# Designing a nanobody against bacterial NIF3

The starting design is a 121-residue nanobody (VHH) for which the prediction finds no reliable way of sitting on the target, the bacterial NGG1p interacting factor NIF3 (possibly a single domain of it). All structures and binding effects here are a model's informed guesses, not measurements.

Target sequence: MFQISFYVPETKLELIKNAMFEAGAGRFNDYENCTWQTIGMGQFKPIKNANPAIGCLDKLETVKEYKVEMICASNHLSSVISAMKSAHPYEQVAYAVIKMENQ

Starting nanobody: QVQLQESGGGLVQPGGSLRLSCAASGRISGIAEMSWFRQAPGKEREFVAVARRKNNKIFYADSVQGRFTVSRDDAKNTVYLQMNSLKPEDTAVYYCAILIQVTIFASKEYWGQGTQVTVSA

Modelled complex:
Amino acid sequence: MFQISFYVPETKLELIKNAMFEAGAGRFNDYENCTWQTIGMGQFKPIKNANPAIGCLDKLETVKEYKVEMICASNHLSSVISAMKSAHPYEQVAYAVIKMENQ
Amino acid sequence: QVQLQESGGGLVQPGGSLRLSCAASGRISGIAEMSWFRQAPGKEREFVAVARRKNNKIFYADSVQGRFTVSRDDAKNTVYLQMNSLKPEDTAVYYCAILIQVTIFASKEYWGQGTQVTVSA
Repeated sequence: MFQISFYVPETKLELIKNAMFEAGAGRFNDYENCTWQTIGMGQFKPIKNANPAIGCLDKLETVKEYKVEMICASNHLSSVISAMKSAHPYEQVAYAVIKMENQ
Repeated sequence: QVQLQESGGGLVQPGGSLRLSCAASGRISGIAEMSWFRQAPGKEREFVAVARRKNNKIFYADSVQGRFTVSRDDAKNTVYLQMNSLKPEDTAVYYCAILIQVTIFASKEYWGQGTQVTVSA
């Protein structure tokens, strides 16, 4: 059993979760669509010659972003990751995969 | 910092065509998506189309597939929506939106003011 975590803007939250559920994530016994999510704050400071669309040079900025966590069985892992990346708007997707102990 | 201006709305007969445009101004970099949404009176805002920079992917809502075409001109930071074979059900305020990715942990959406499209029988 694996835990997958990733970051997503609010407007893509349900779309990406549903794509992952369809690929086999979030199933546990007689429950489906199992996920955990939290709203958080992404943080950055534009520096040097940055031309920021958000914020100002040398000023710390924060923006809201969701972190999502799901479990999936080993046999679904590859298809679930592929579904998440395909639905995600970002070229590079920040995600982690952790093997869960003592299933 | 970022402003969006829609144009091209109006009144049209069923079966007619309109072309919407939305120009983004300000300091703009990292636009991941340029999108169209619409909201009819008394209904929730719904997705219409998106032009994604990643692999130049384009997606449409089922209700507009084959009738609407989205495109983007990155040199002008402008997204277009060509609407053909318009139906009374397409009557709504049409909004453009852009998604700007700043970091792997931070992005923001910007929304336009909307432009009215009315398809009268």

Residues are numbered sequentially along each chain, not by an antibody scheme. Replacements are always in the binder.

## 1. I104F and A106L

With I104F and A106L, predicted affinity holds about steady. This variant does have a pose: in CDR3, F104 rests on target A94, and L106 on target strand residues G42, Q43 and V63. These contacts bring no clear advantage, so the starting design stays.

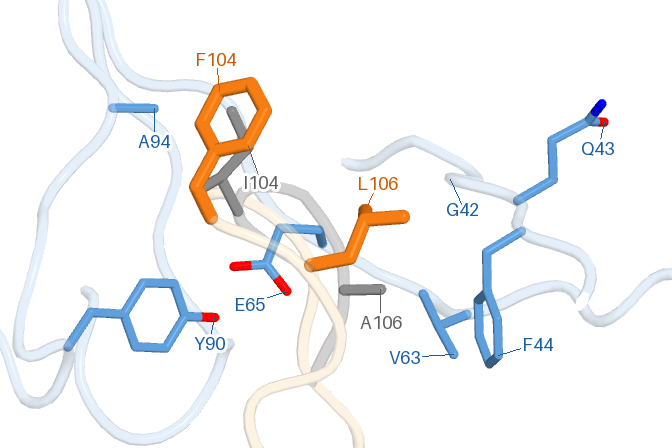
I104F and A106L near target G42, Q43, V63 and A94, with old side chains gray, new ones orange and target residues blue. The close-ups each come from a single predicted structure, whose polar contacts are dashed; only those that persist from model to model count as bonds in the text.

## 2. T103I and Y110T

The T103I and Y110T pair is predicted to be roughly neutral for affinity. CDR3 trades a hydroxyl for a hydrophobic group at 103 and loses an aromatic ring at 110, but its placement remains uncertain. Neither is kept.

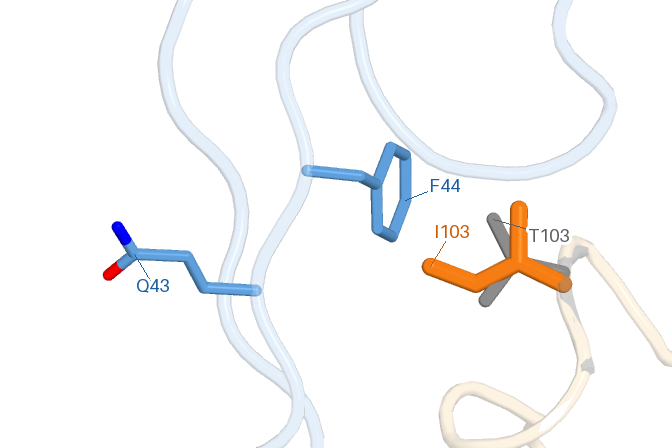
T103I with target Q43 and F44.

## 3. E33Q and Y110M

Relative to the starting design, E33Q and Y110M make a poorer predicted binder. They remove a negative charge from CDR1 and a ring from CDR3. Neither design docks reliably, so contacts cannot explain the drop, and both replacements are discarded.

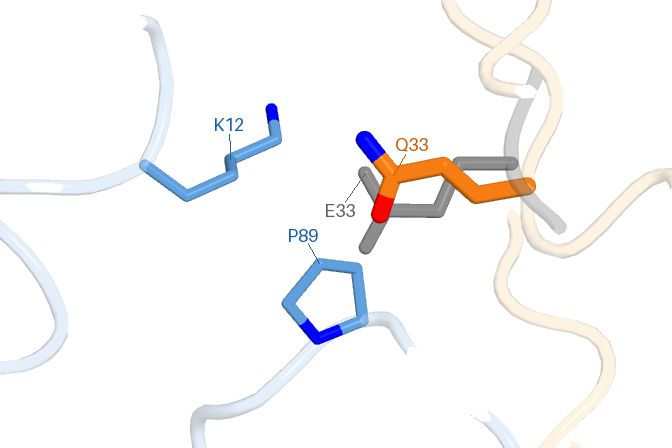
E33Q with target K12 and P89.

## 4. N55R and V102I

The expected outcome of N55R and V102I is no real change in binding. A positive charge in CDR2 and an extra carbon in CDR3 leave the pose unresolved. The starting design stays.

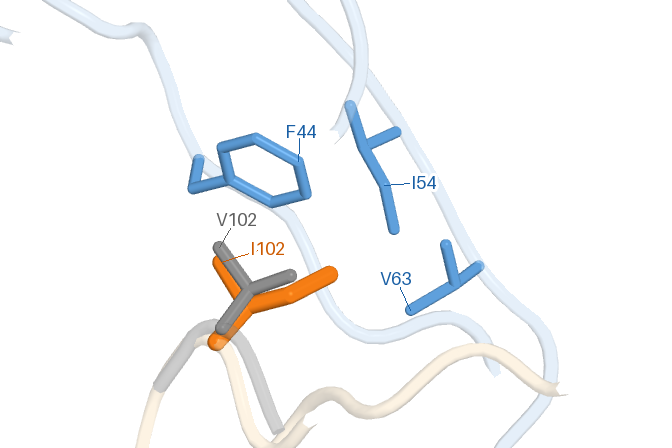
V102I with target F44, I54 and V63.

## 5. I28V and N55H

For I28V and N55H, the prediction is essentially unchanged affinity. Shortening a CDR1 side chain and adding an imidazole to CDR2 yields no dependable interface, and neither is kept.

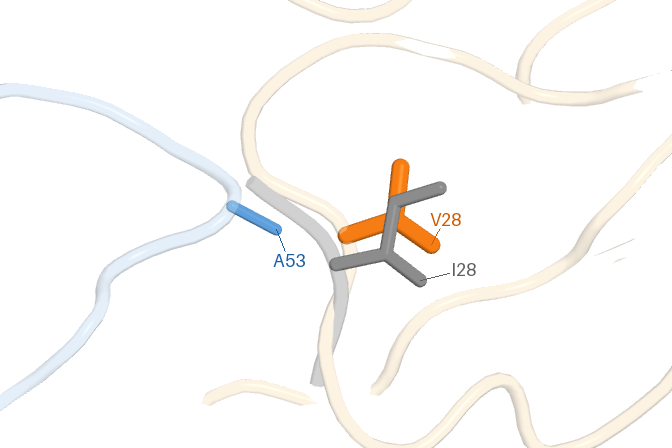
I28V with target A53.

## 6. R27Q and E109P

Should the binder carry R27Q and E109P, its affinity is expected to fall. CDR1 and CDR3 each lose a charge, and proline restricts the CDR3 backbone. Without a trustworthy pose the cause is unknown. Both are dropped.

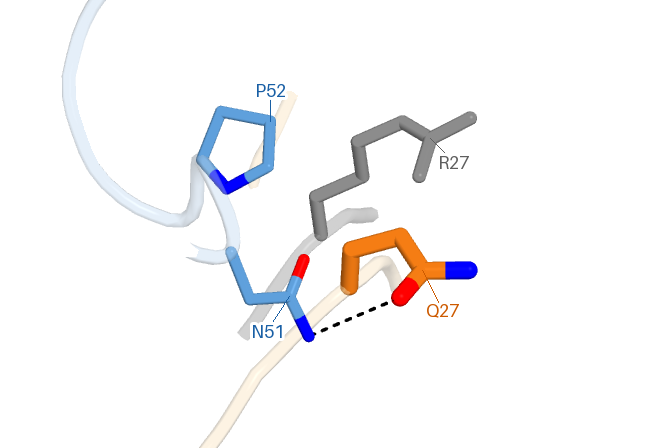
R27Q with target N51 and P52.

## 7. S107T and Y110W

The S107T and Y110W pair has little effect on modelled affinity. Both enlarge CDR3 side chains while keeping similar chemistry, and the binder still finds no settled position. The starting design stays.

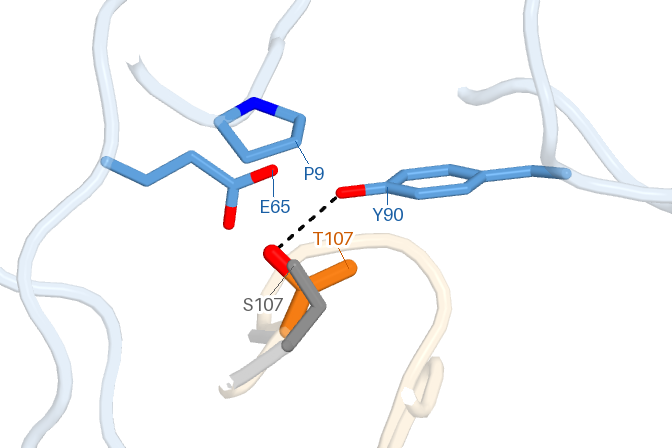
S107T with target P9, E65 and Y90.

## 8. I104P and A106I

Compared with the starting design, I104P and A106I make a better predicted binder. A pose now emerges. P104 lies against target A94 and forms a backbone-to-backbone hydrogen bond with it, while I106 covers target G42, Q43 and F44.

Proline may hold CDR3 in a suitable shape, and isoleucine offers more nonpolar surface than alanine, though their contributions cannot be separated. Both are carried forward.

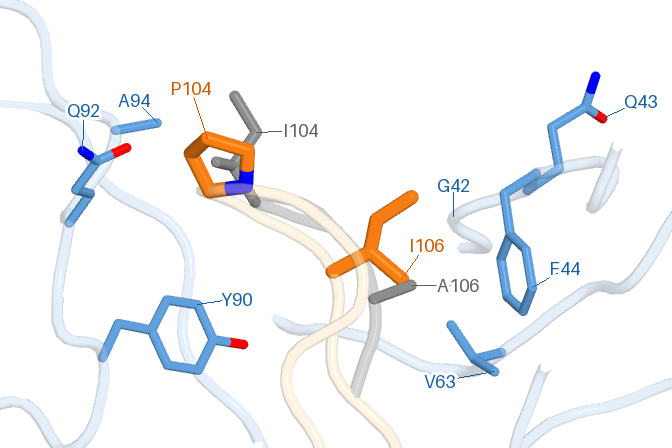
I104P and A106I with target G42, Q43, F44, Q92 and A94.

## 9. P104I and F105L

The computed outcome of P104I and F105L is about the same binding as the best design so far. I104 still touches target A94 but lacks the backbone hydrogen bond, and binder Q101 loses its bond to the backbone of target E91. L105 meets target Y7 and A94, as phenylalanine did.

Proline is thus dispensable for a pose here, although the two replacements could be offsetting each other. The step 8 design stays.

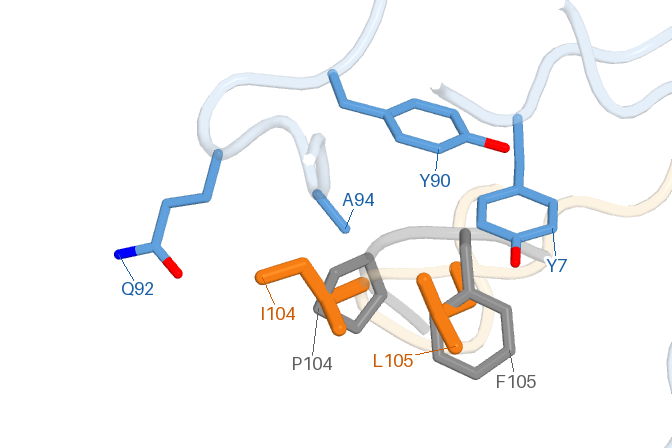
P104I and F105L with target Y7, Y90, Q92 and A94.

## 10. I28F and S107R

For I28F and S107R, the prediction is a large loss of affinity. Previously, I28 rested on target A53, and S107 lay against target Y90, hydrogen bonding to it through both side chain and backbone. Now the binder has no reliable pose. Either bulkier residue could crowd a close fit, and both are discarded.

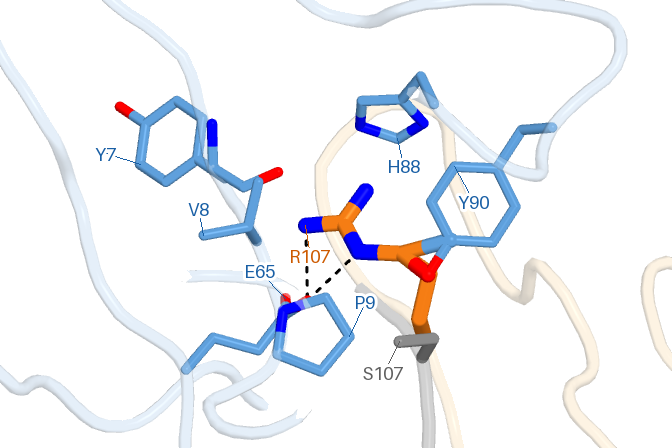
S107R with target Y7, P9, E65, H88 and Y90.

## 11. R53M and K108R

With R53M and K108R, affinity is expected to hold roughly steady. In CDR2, R53 only grazed target E91, and M53 makes no lasting contact. K108 lay against target I54 and V63; R108 keeps V63 and forms a salt bridge with target E61. The backbone of binder S29 also gains a hydrogen bond to target N51.

The new polar contacts bring no net benefit, and neither replacement is kept.

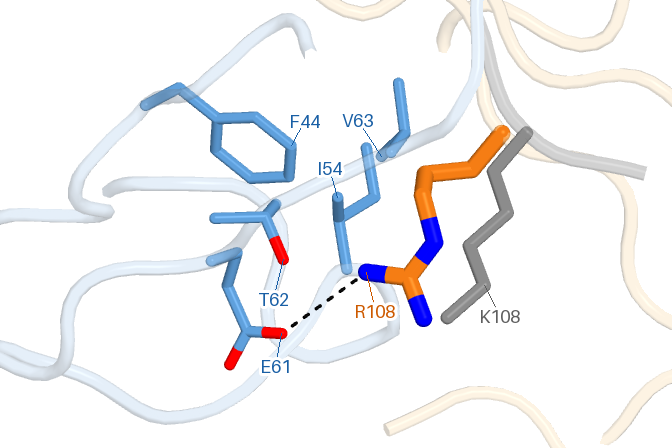
K108R with target I54, E61 and V63.

## 12. L99M and K108V

The L99M and K108V pair enhances predicted affinity. In CDR3, M99 keeps leucine's contacts with target P9 and P89 and also reaches target K12. V108 leaves target I54 and V63 for the ring of F44. Elsewhere, binder R53 gains a salt bridge with target E91, while binder V102 loses contact with target I54.

Methionine's reach and valine's compact hydrophobic shape plausibly suit these surfaces, but either could drive the gain. Both are carried forward.

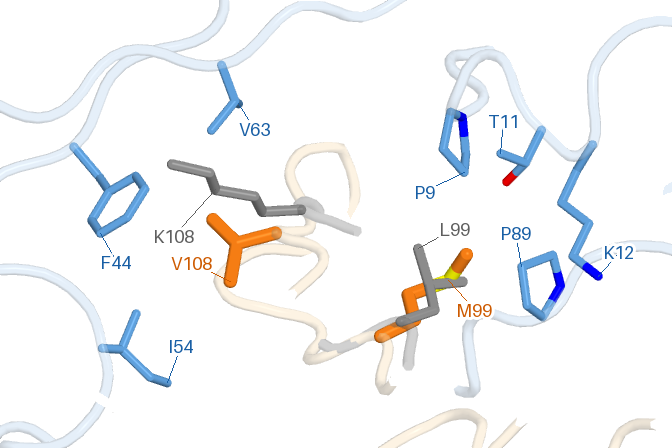
L99M and K108V with target P9, K12, F44 and P89.

## 13. I28T and E33Y

Relative to the best design so far, I28T and E33Y make a far poorer predicted binder. I28 had rested on target A53, while E33 formed a salt bridge with target K12 and touched target P89. Afterward, no dependable pose remains.

Threonine makes position 28 more polar, and tyrosine removes the charge that complemented the lysine. Either may be responsible, and both are dropped.

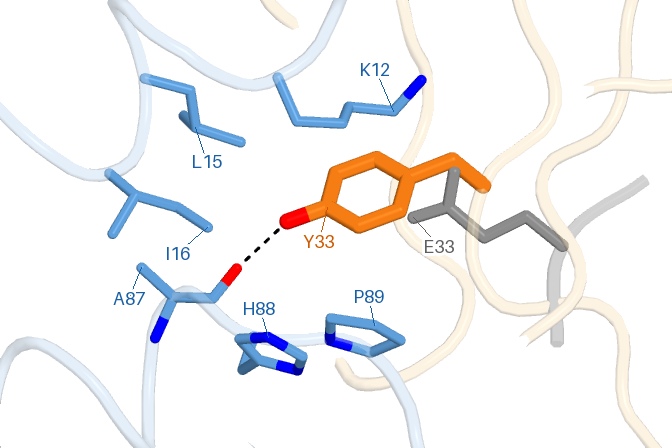
E33Y with target K12, L15, A87 and P89.

## 14. Q101R and P104I

The expected outcome of Q101R and P104I is a large loss of binding. Q101 had lain against target Y90 and hydrogen bonded to the backbone of target E91 and Q92. P104 had touched target Q92 and A94, bonding to the A94 backbone. The variant no longer docks convincingly.

Because I104 was tolerated in step 9, suspicion falls on arginine, which may be too long for glutamine's site, although the background differs. Neither is kept.

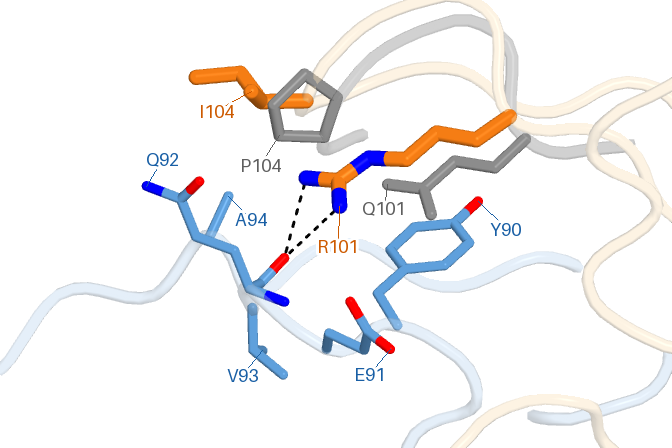
Q101R and P104I with target Y90, E91, Q92 and A94.

## 15. R52H and Q101Y

For R52H and Q101Y, the prediction is sharply lower affinity. Despite sitting near the like charge of target K12, R52 in CDR2 had hydrogen bonded to the backbone of target helix residues S86 and A87 and touched target P89. Q101 had held the target's 90–92 loop.

The pose becomes unreliable, perhaps because rings cannot reproduce the hydrogen-bond geometry of these flexible side chains. Both are discarded.

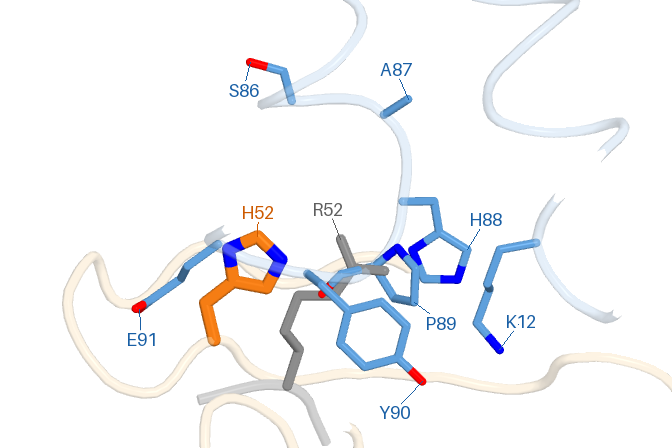
R52H with target K12, S86, A87 and P89.

## 16. A32V and S107G

Should the binder carry A32V and S107G, its affinity is predicted to rise. In CDR1, A32 only brushed target P89, whereas V32 sits against both P89 and E91. G107 gives up serine's side-chain contacts with target Y90 but retains the backbone hydrogen bond.

Valine may fill a gap, and glycine may let CDR3 settle more comfortably. Neither effect is isolated, and both replacements are carried forward.

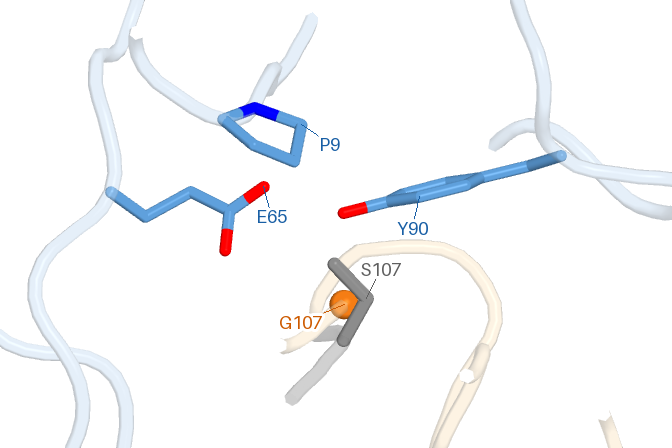
S107G with target P9, E65 and Y90.

## 17. R52I and V102L

The R52I and V102L pair reduces modelled affinity. I52 touches only target A87, losing arginine's hydrogen bonds and its contact with target P89. L102 meets target F44, as valine did. Binder R27, E33 and N55 gain contacts with target N51, K12 and S86, respectively.

Arginine's bonds seem to be worth more than relief from the nearby lysine's charge, although L102 may share the blame. The step 16 design stays.

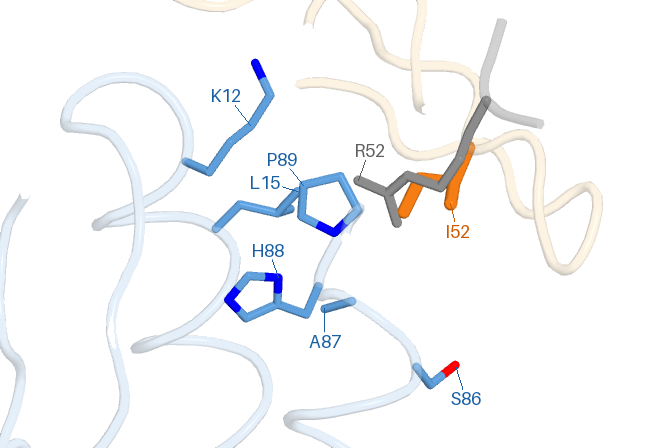
R52I with target K12, S86, A87 and P89.

## 18. I58T and F105L

Against the best design so far, I58T and F105L make a better predicted binder. Position 58 in CDR2 has no lasting target contact before or after. L105 keeps phenylalanine's contacts with target Y7 and A94, and binder K57 loses a hydrogen bond to target S86. The contacts do not explain the gain. Both replacements are kept.

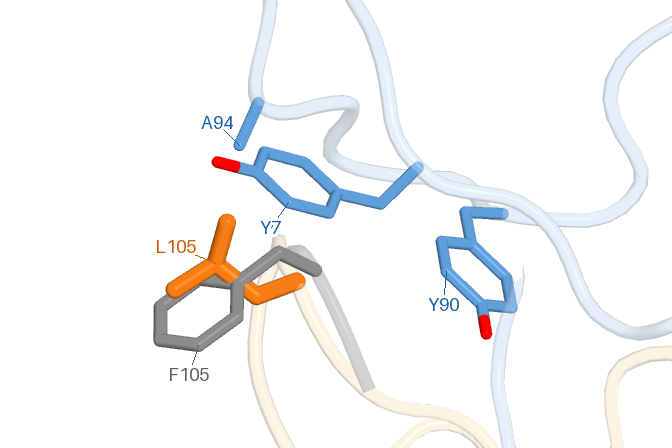
F105L with target Y7, Y90 and A94.

## The final design

The step 18 design is the best overall, carrying A32V, I58T, L99M, I104P, F105L, A106I, S107G and K108V. It is predicted to bind far better than the start, with moderate confidence in the interface.

Final nanobody: QVQLQESGGGLVQPGGSLRLSCAASGRISGIVEMSWFRQAPGKEREFVAVARRKNNKTFYADSVQGRFTVSRDDAKNTVYLQMNSLKPEDTAVYYCAIMIQVTPLIGVEYWGQGTQVTVSA

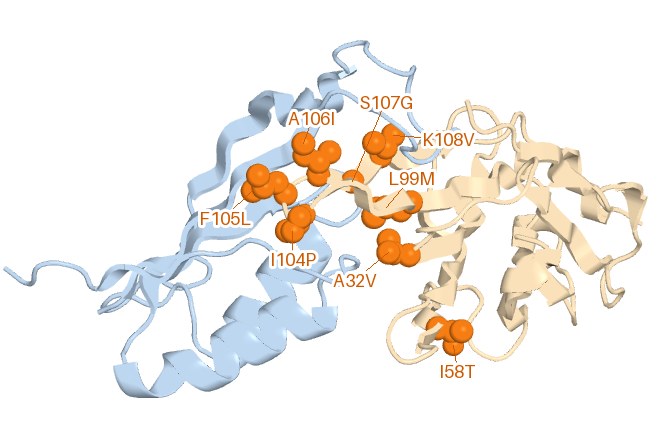
The final complex, with the target pale blue, the binder pale orange and side chains that differ from the start as orange spheres.

## What this target wants

The predictions favor a largely hydrophobic CDR3 of modest-sized side chains. Binder V102, I106 and V108 gather around target F44, while P104 and L105 cover target A94, with L105 also reaching Y7. Binder M99 and V32 meet target P89, and I28 rests on target A53. Glycine suits position 107, whose backbone bonds to target E65 and Y90.

They also favor polar side chains that engage the target's backbone: binder Q101 at E91 and Q92, R52 at S86 and A87, and K54 at K85, H88 and Y90. Binder E33 and R53 supply complementary charges for target K12 and E91.

The predictions argue against large side chains at binder position 107, aromatic or polar ones at 28, and replacing E33, R52 or Q101. Every replacement was tested in a pair, so these preferences remain inferences.